The target is the RNA polymerase alpha subunit of Myceligenerans, or possibly one domain of it: MSEAAAPETPPTLLWTDAFPWLAGVAGLDANQPDPRWSEPIAATPEPEMPAVALEVAKLAIQHRPTSYIGSVFPRLPAELRLNNLDLPSRQRNVLRRHGLETAGDLRTVTVTELLTSWSVGPRVLEGIFTALVEESLAATMSGATAD

The starting design is a 66-residue minibinder: SEEEEEEEIERILSTMIRLWKEGRRGEALEYLYAMRKIKPRELVRRALYRFVPFAAEMMALEAAAQ

This is the structural model for those sequences.
Amino acid sequence: MSEAAAPETPPTLLWTDAFPWLAGVAGLDANQPDPRWSEPIAATPEPEMPAVALEVAKLAIQHRPTSYIGSVFPRLPAELRLNNLDLPSRQRNVLRRHGLETAGDLRTVTVTELLTSWSVGPRVLEGIFTALVEESLAATMSGATAD
Amino acid sequence: SEEEEEEEIERILSTMIRLWKEGRRGEALEYLYAMRKIKPRELVRRALYRFVPFAAEMMALEAAAQ
Repeated sequence: MSEAAAPETPPTLLWTDAFPWLAGVAGLDANQPDPRWSEPIAATPEPEMPAVALEVAKLAIQHRPTSYIGSVFPRLPAELRLNNLDLPSRQRNVLRRHGLETAGDLRTVTVTELLTSWSVGPRVLEGIFTALVEESLAATMSGATAD
Repeated sequence: SEEEEEEEIERILSTMIRLWKEGRRGEALEYLYAMRKIKPRELVRRALYRFVPFAAEMMALEAAAQ
């Protein structure tokens, strides 16, 4: 990896800028990172975004099981109220039941702890995580501080 | 209708873009949350997905200008 990019070229916001752990996700060659995540977020066409957000959610569950959920979505402002998320009632009730009111509260629970709790399985958690991916993108773009 | 939906998506998007360009980026996010409460879910989602690449390109252009 070369040194940090010089400011003479415009920085391009990559998927790994929003989700740094994606840099460790292997592609088809198990010894190489998946090159998709080093591509610009802006290169993803709007119609493909729901599927890509779901894929990132699935990868988070698969690759970060022992991580606290807050560390999987580091761009979320701690004060973000989780009621602002675009979630169906079932997923919303899971968050409420676990006392998760703000994004900061996600520091208190691991991926596996939520995945294995009563009546939560992979599909319910994928739904929650897809919404967290979408909010991380919104937060990165709307609240990002450029140097 | 589809035309009416498209117009509404564009209005939401235009508002977010305006706030973002005015340096009111946190307010753009709060506007998104307000729209989620009163507009159809998929319509707001589509506006967000159009906003994301716009903001990414503008951040890249801002960095280049500095």

The site combines acidic and nonpolar surfaces. Binder arginines R36, R41 and R45 pair with target E135, D86 and E134, respectively, while binder Y33 and Y49 lay their rings against the target. Farther along its third helix, the binder gathers A55, A56 and M59 around target M141.

Every structure and binding outcome here is computed, and none is measured. Each variant is compared with the reference, the best design so far, which at first is the starting design.

## Variant 1: Y33R, R46K, E57P

Here the binder carries Y33R, R46K and E57P, and is predicted to bind far worse than the reference. Before the swaps, binder Y33 rests on target L80, N84 and E135, and binder R46 pairs with target E46. The variant has no reliable pose. Proline may disrupt the third helix, but its effect is not isolated.

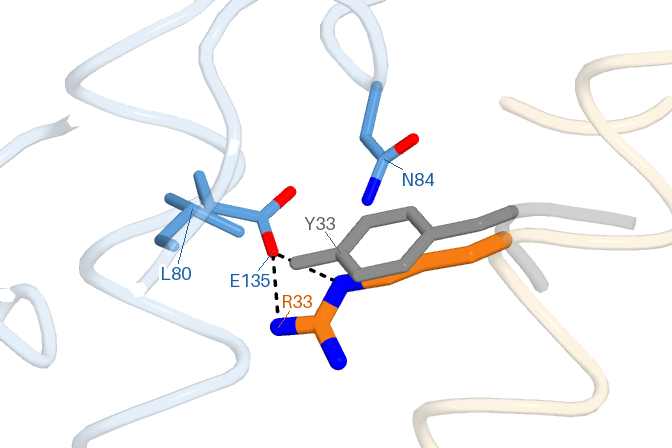
Y33R is shown with the old side chain in gray, the new one in orange, and target L80, N84 and E135 in blue. Only one of the repeated predictions is pictured each time, with dashes for its possible hydrogen bonds; the description keeps to bonds found in a majority of the models.

## Variant 2: A60D

The binder with A60D is predicted to roughly match the reference. The alanine, in the third helix, only grazes target P10 and P11, whereas aspartate meets target T12 and hydrogen-bonds to the backbone of L13. These contacts bring no evident benefit, and the swap is not kept.

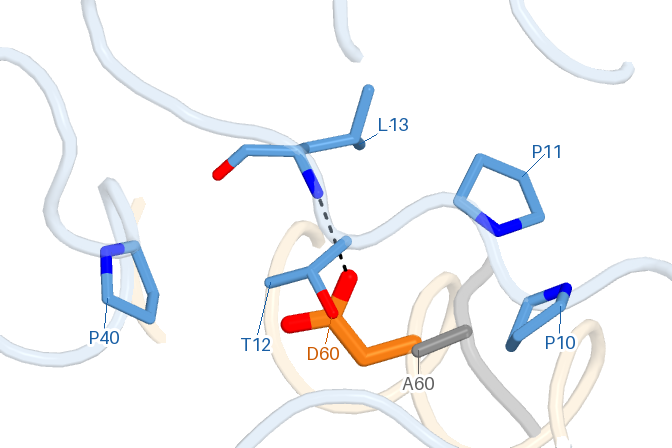
A60D is shown with target P10, P11, T12, L13 and P40.

## Variant 3: R25E, R36Y, P53Q

Together, R25E, R36Y and P53Q compromise predicted affinity. In the reference, binder R25 touches target S142, binder P53 touches target A42, and binder R36 bonds to target E135 and the N84 backbone. The new contacts are uncertain, but trading away two positive charges plausibly suits this acidic site poorly.

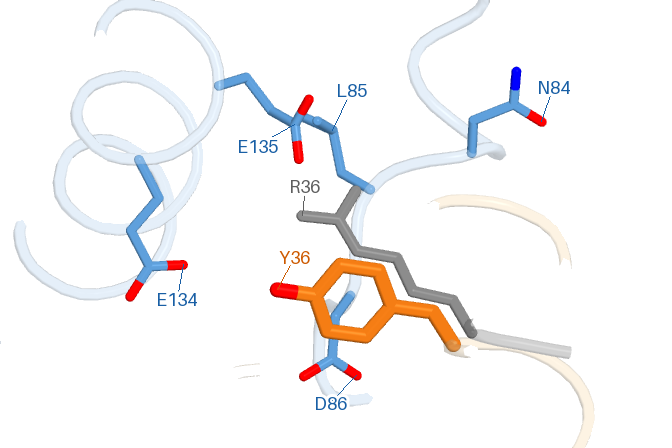
R36Y is shown with target N84, L85, D86, E134 and E135.

## Variant 4: R25V, E57Y, A64F

The variant with R25V, E57Y and A64F is expected to bind worse than the reference. The original residues lie against target S142, A42 (only lightly) and P10, respectively. Two added rings may be awkward on the third helix, but without a dependable pose the cause stays open.

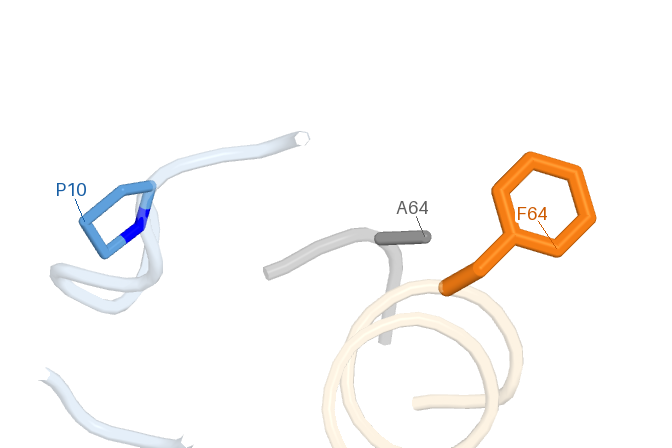
A64F is shown with target P10.

## Variant 5: L61K

Carrying L61K, the binder performs about like the reference in predicted binding. The leucine, in the third helix, has no lasting contact with the target, and lysine merely brushes target P10. The position seems peripheral enough to accept a charge. The reference is unchanged.

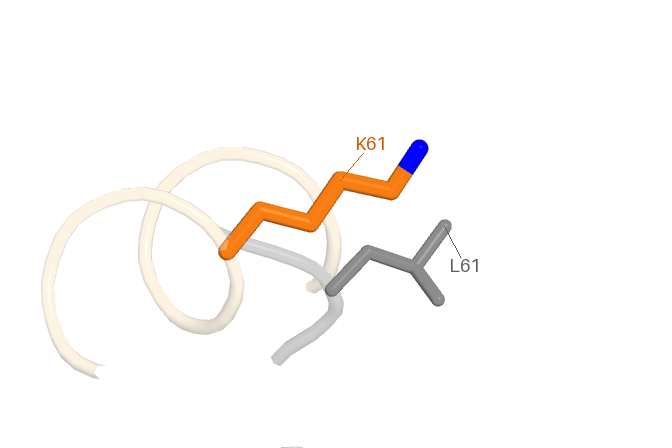
L61K is shown with no target residue near enough to be drawn.

## Variant 6: L48F

The binder with L48F is about level with the reference in computed affinity. Phenylalanine keeps this third-helix position's contact with target A138 and also reaches E134. Elsewhere, binder R41 gains a hydrogen bond to the backbone of target D86, while binder W20 exchanges its bond to target M141 for packing. Gains and losses may cancel, and leucine stays.

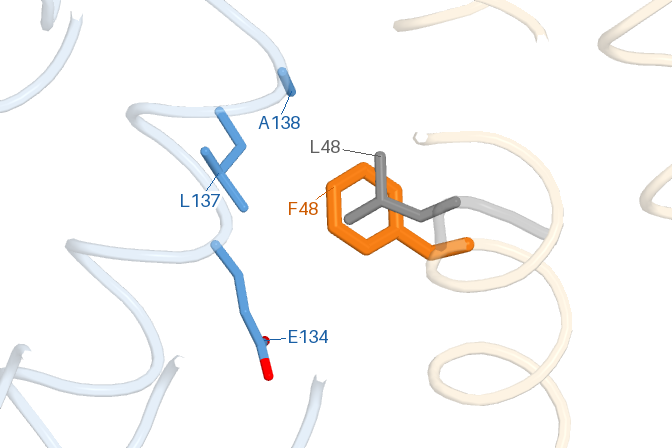
L48F is shown with target E134, L137 and A138.

## Variant 7: E57D, A60M, A64L

The swaps E57D, A60M and A64L sharply reduce predicted affinity. These positions, late in the third helix, originally lie near target A42, P11 and P10. The variant cannot be placed with confidence. Added bulk and aspartate's low helix propensity are both possible causes.

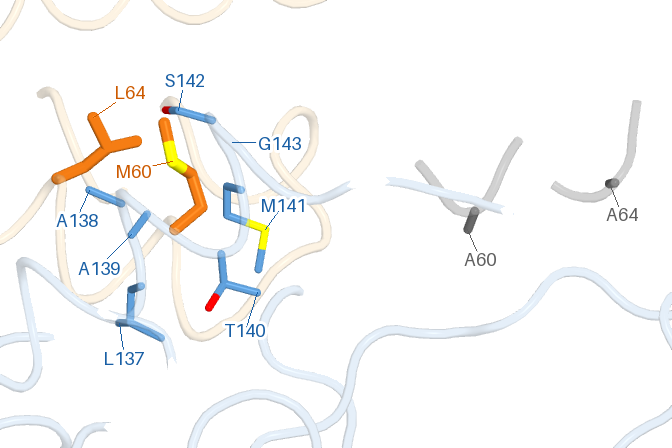
A64L and A60M are shown with target L137 through G143, with the variant laid onto the earlier design's pose.

## Variant 8: Y33R

The Y33R variant is expected to bind worse than the reference. It removes the second-helix ring that covers target L80, N84 and E135, and no trustworthy pose emerges. Although arginine could in principle pair with target E135, this single swap suggests that tyrosine's broad, flat surface serves better.

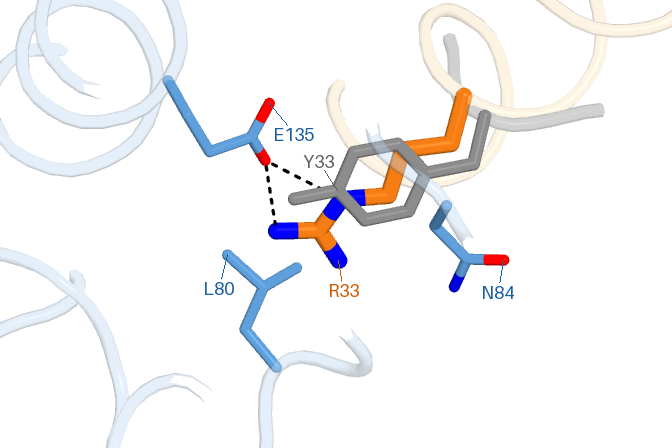
Y33R is shown with target L80, N84 and E135.

## Variant 9: R41E

Here the binder carries R41E and underperforms the reference in modelled binding. The arginine, in the third helix, leans on target P88 and forms a salt bridge with D86. Glutamate's placement is unresolved, but the charge reversal probably turns attraction to that aspartate into repulsion.

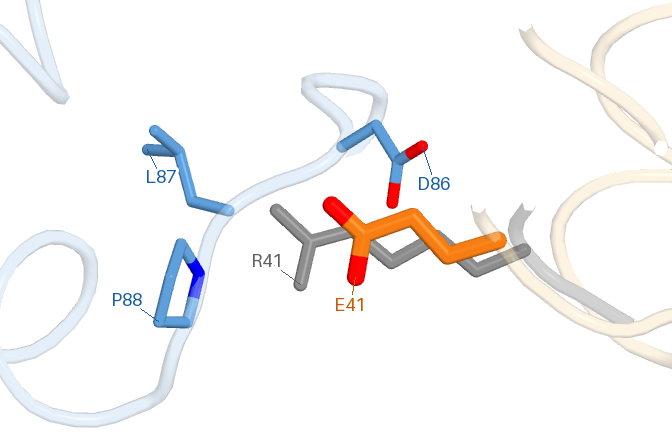
R41E is shown with target D86, L87 and P88.

## Variant 10: Y33F, F51L, A56Y

The binder with Y33F, F51L and A56Y is predicted to fall far behind the reference. Binder Y33 loses its hydroxyl, and binder F51, which skims target M141, loses its ring. Binder A56 fits against target L13 and M141, where tyrosine may be too large. With three swaps and no settled pose, crowding remains a conjecture.

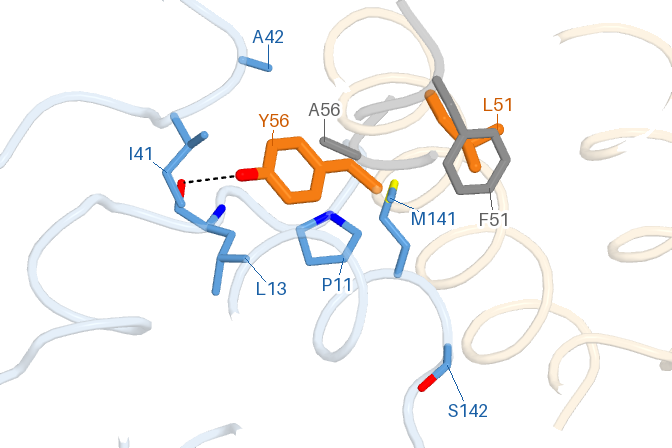
A56Y and F51L are shown with target P11, L13, I41, A42, M141 and S142.

## Variant 11: W20F, Y33R, A60D

Combining W20F, Y33R and A60D severely compromises predicted affinity, and leaves the pose uncertain. Binder W20, in the first helix, donates a hydrogen bond to the backbone of target M141, which phenylalanine cannot do. That loss may compound the cost of Y33R, since A60D alone is about neutral.

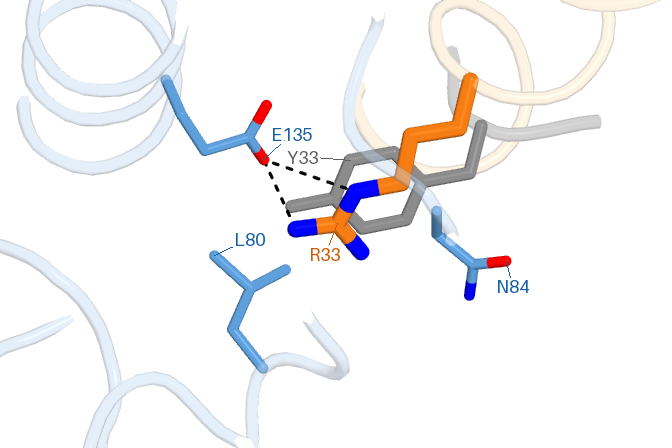
Y33R is shown with target L80, N84 and E135.

## Variant 12: P53H

The P53H variant is predicted to bind far better, and becomes the reference. Proline, in the third helix, touches only target A42. Histidine hydrogen-bonds to the target backbone at A42 and T44 and lies against E46. Binder L48, Y49 and A56 also gain contacts, with target E134, A53 and A42, respectively. A polar ring appears well suited to this exposed backbone, and removing proline may help the helix seat itself.

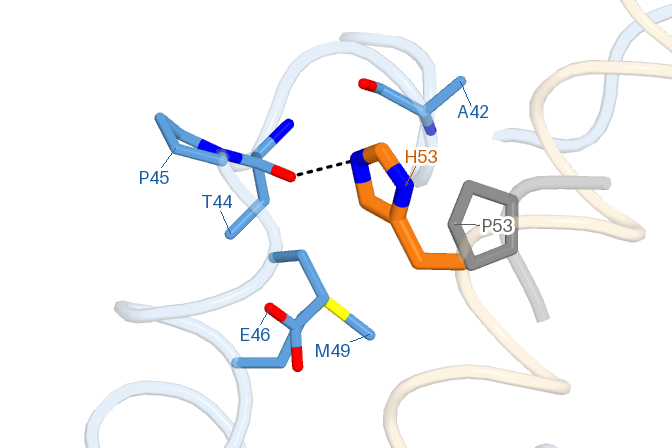
P53H is shown with target A42, T44, P45, E46 and M49.

## Variant 13: R25N, L29I, A60D

With R25N, L29I and A60D added, the binder outperforms the reference in predicted binding, and all three swaps carry forward. In the second helix, binder N25 keeps arginine's contact with target S142 and adds a hydrogen bond to its backbone. Binder I29 covers target A138 and S142 as leucine does, while binder D60 loosens alanine's contact with target T12. The new bond is a plausible contributor, though no variant isolates it.

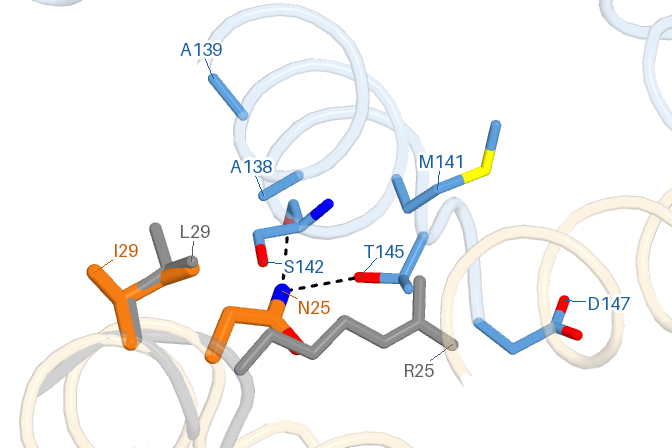
R25N and L29I are shown with target A138, A139, M141, S142, T145 and D147.

## Variant 14: H53N

The binder with H53N falls far short of the new reference in computed affinity. Asparagine retains the hydrogen bond to target T44 and the contact with E46. It loses histidine's bond to target A42 and its packing against A42 and M49. A small polar group apparently cannot replace the ring's reach and surface.

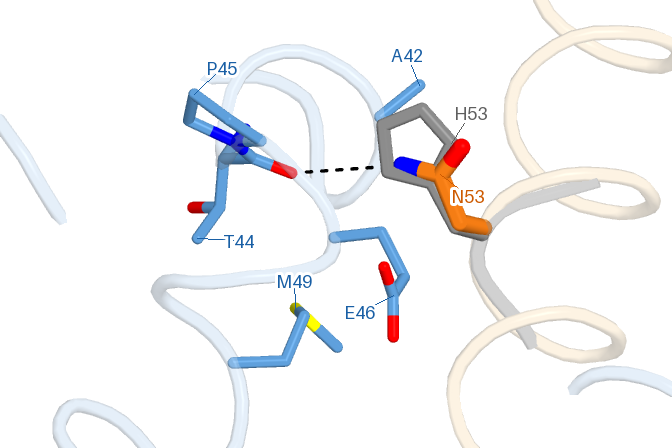
H53N is shown with target A42, T44, P45, E46 and M49.

## Variant 15: R36Q

The R36Q swap greatly weakens predicted affinity. From the second helix, arginine forms a salt bridge with target E135, hydrogen-bonds to the N84 backbone and touches D86. Glutamine keeps only the last contact. Being shorter and neutral, it seems unable to tie the target's loop and helix to the binder in the same way.

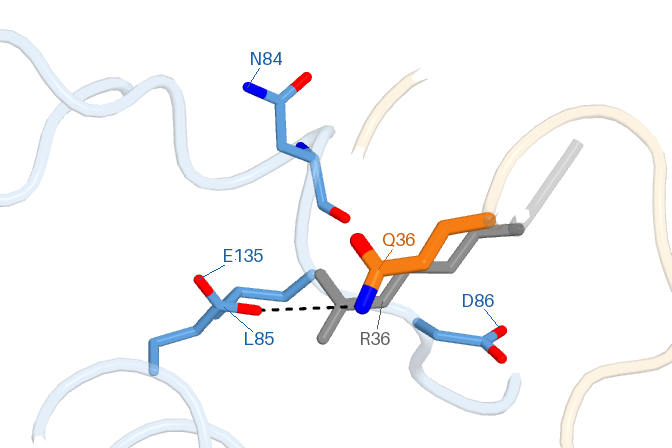
R36Q is shown with target N84, L85, D86 and E135.

## Variant 16: N25R, Y33R, D60N

The variant with N25R, Y33R and D60N is expected to bind worse than the reference. Binder R25 lacks the hydrogen bond to target S142. Binder R33 still touches target L80 and replaces tyrosine's hydrogen bond to E135 with a salt bridge, but gives up packing against N84 and E135. Binder N60 gains a hydrogen bond to target T12. The additions apparently fail to repay the losses.

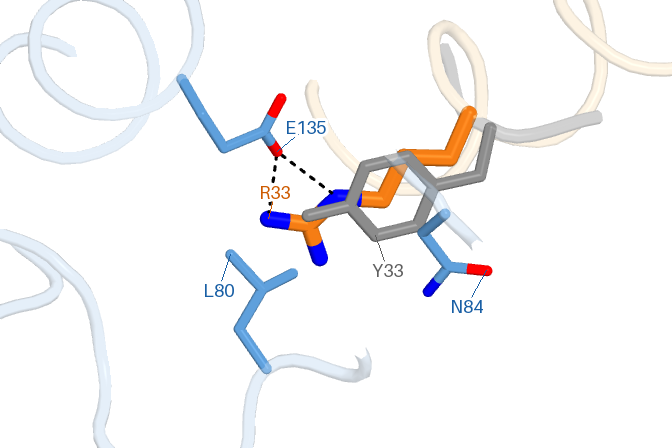
Y33R is shown with target L80, N84 and E135.

## Variant 17: Y33F, V52M, E57D

Here the binder carries Y33F, V52M and E57D, and its modelled binding is far weaker than the reference's. Binder Y33 loses the hydroxyl that bonds to target E135, and methionine may overfill the space binder V52 occupies against target L137 and M141. Binder E57 has only glancing contact with target A42. No reliable pose is available to distinguish their effects.

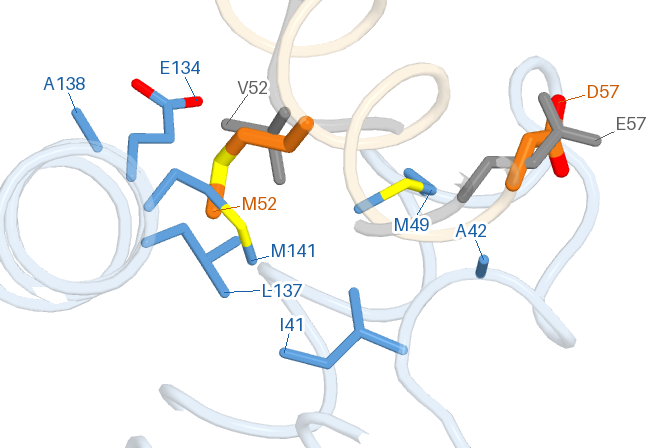
V52M and E57D are shown with target I41, A42, M49, L137 and M141, with the variant laid onto the earlier design's pose.

## Variant 18: R46L, H53F, E57I

The binder with R46L, H53F and E57I is predicted to underperform the reference. Binder F53 spreads over target A42, P45, E46 and M49 but makes neither of histidine's backbone hydrogen bonds. Binder L46 loses a faint contact with target E46, and binder I57 settles against target A42. Packing alone seems an incomplete substitute for histidine, although the other swaps may share the cost.

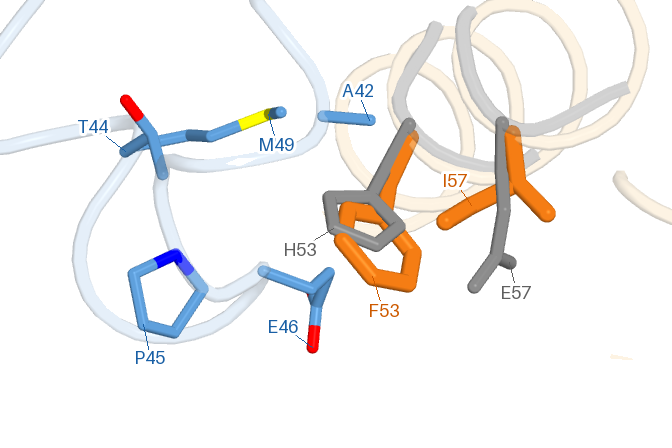
H53F and E57I are shown with target A42, T44, P45, E46 and M49.

## The design and its site

The best design overall is variant 13, which carries R25N, L29I, P53H and A60D. It is predicted to bind far better than the starting design, with a confidently modelled interface.

Its sequence is: SEEEEEEEIERILSTMIRLWKEGRNGEAIEYLYAMRKIKPRELVRRALYRFVHFAAEMMDLEAAAQ

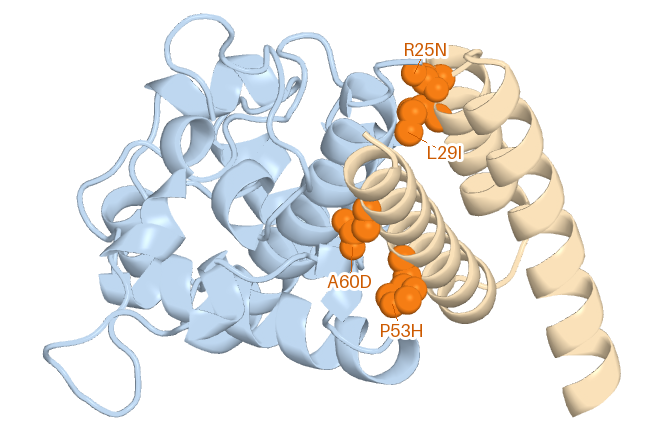
The whole final complex is shown with the target in pale blue, the binder in pale orange, and side chains that differ from the start as orange spheres.

The predictions favor a binder that meets the target's acidic residues with arginine while also hydrogen-bonding to its backbone. Single swaps give the clearest support to four binder positions. Position 53 favors histidine, a ring that both packs and bonds near target A42 and T44. Positions 36 and 41 favor arginines facing target E135 and D86, and position 33 favors tyrosine over arginine against target L80, N84 and E135.

The evidence is less direct for binder W20 and N25, which bond to the backbone of target M141 and S142, and for compact nonpolar residues at binder 29, 52 and 56, since these change only in combinations. Binder R45 and Y49 engage target E134 but are never varied. Binder positions 48, 60 and 61 tolerate the single swaps tried.

The predictions disfavor proline or asparagine at binder position 53, glutamine at 36 and charge reversal at 41. More tentatively, they disfavor added bulk at binder 52, 56, 60 and 64, where the third helix runs along the target.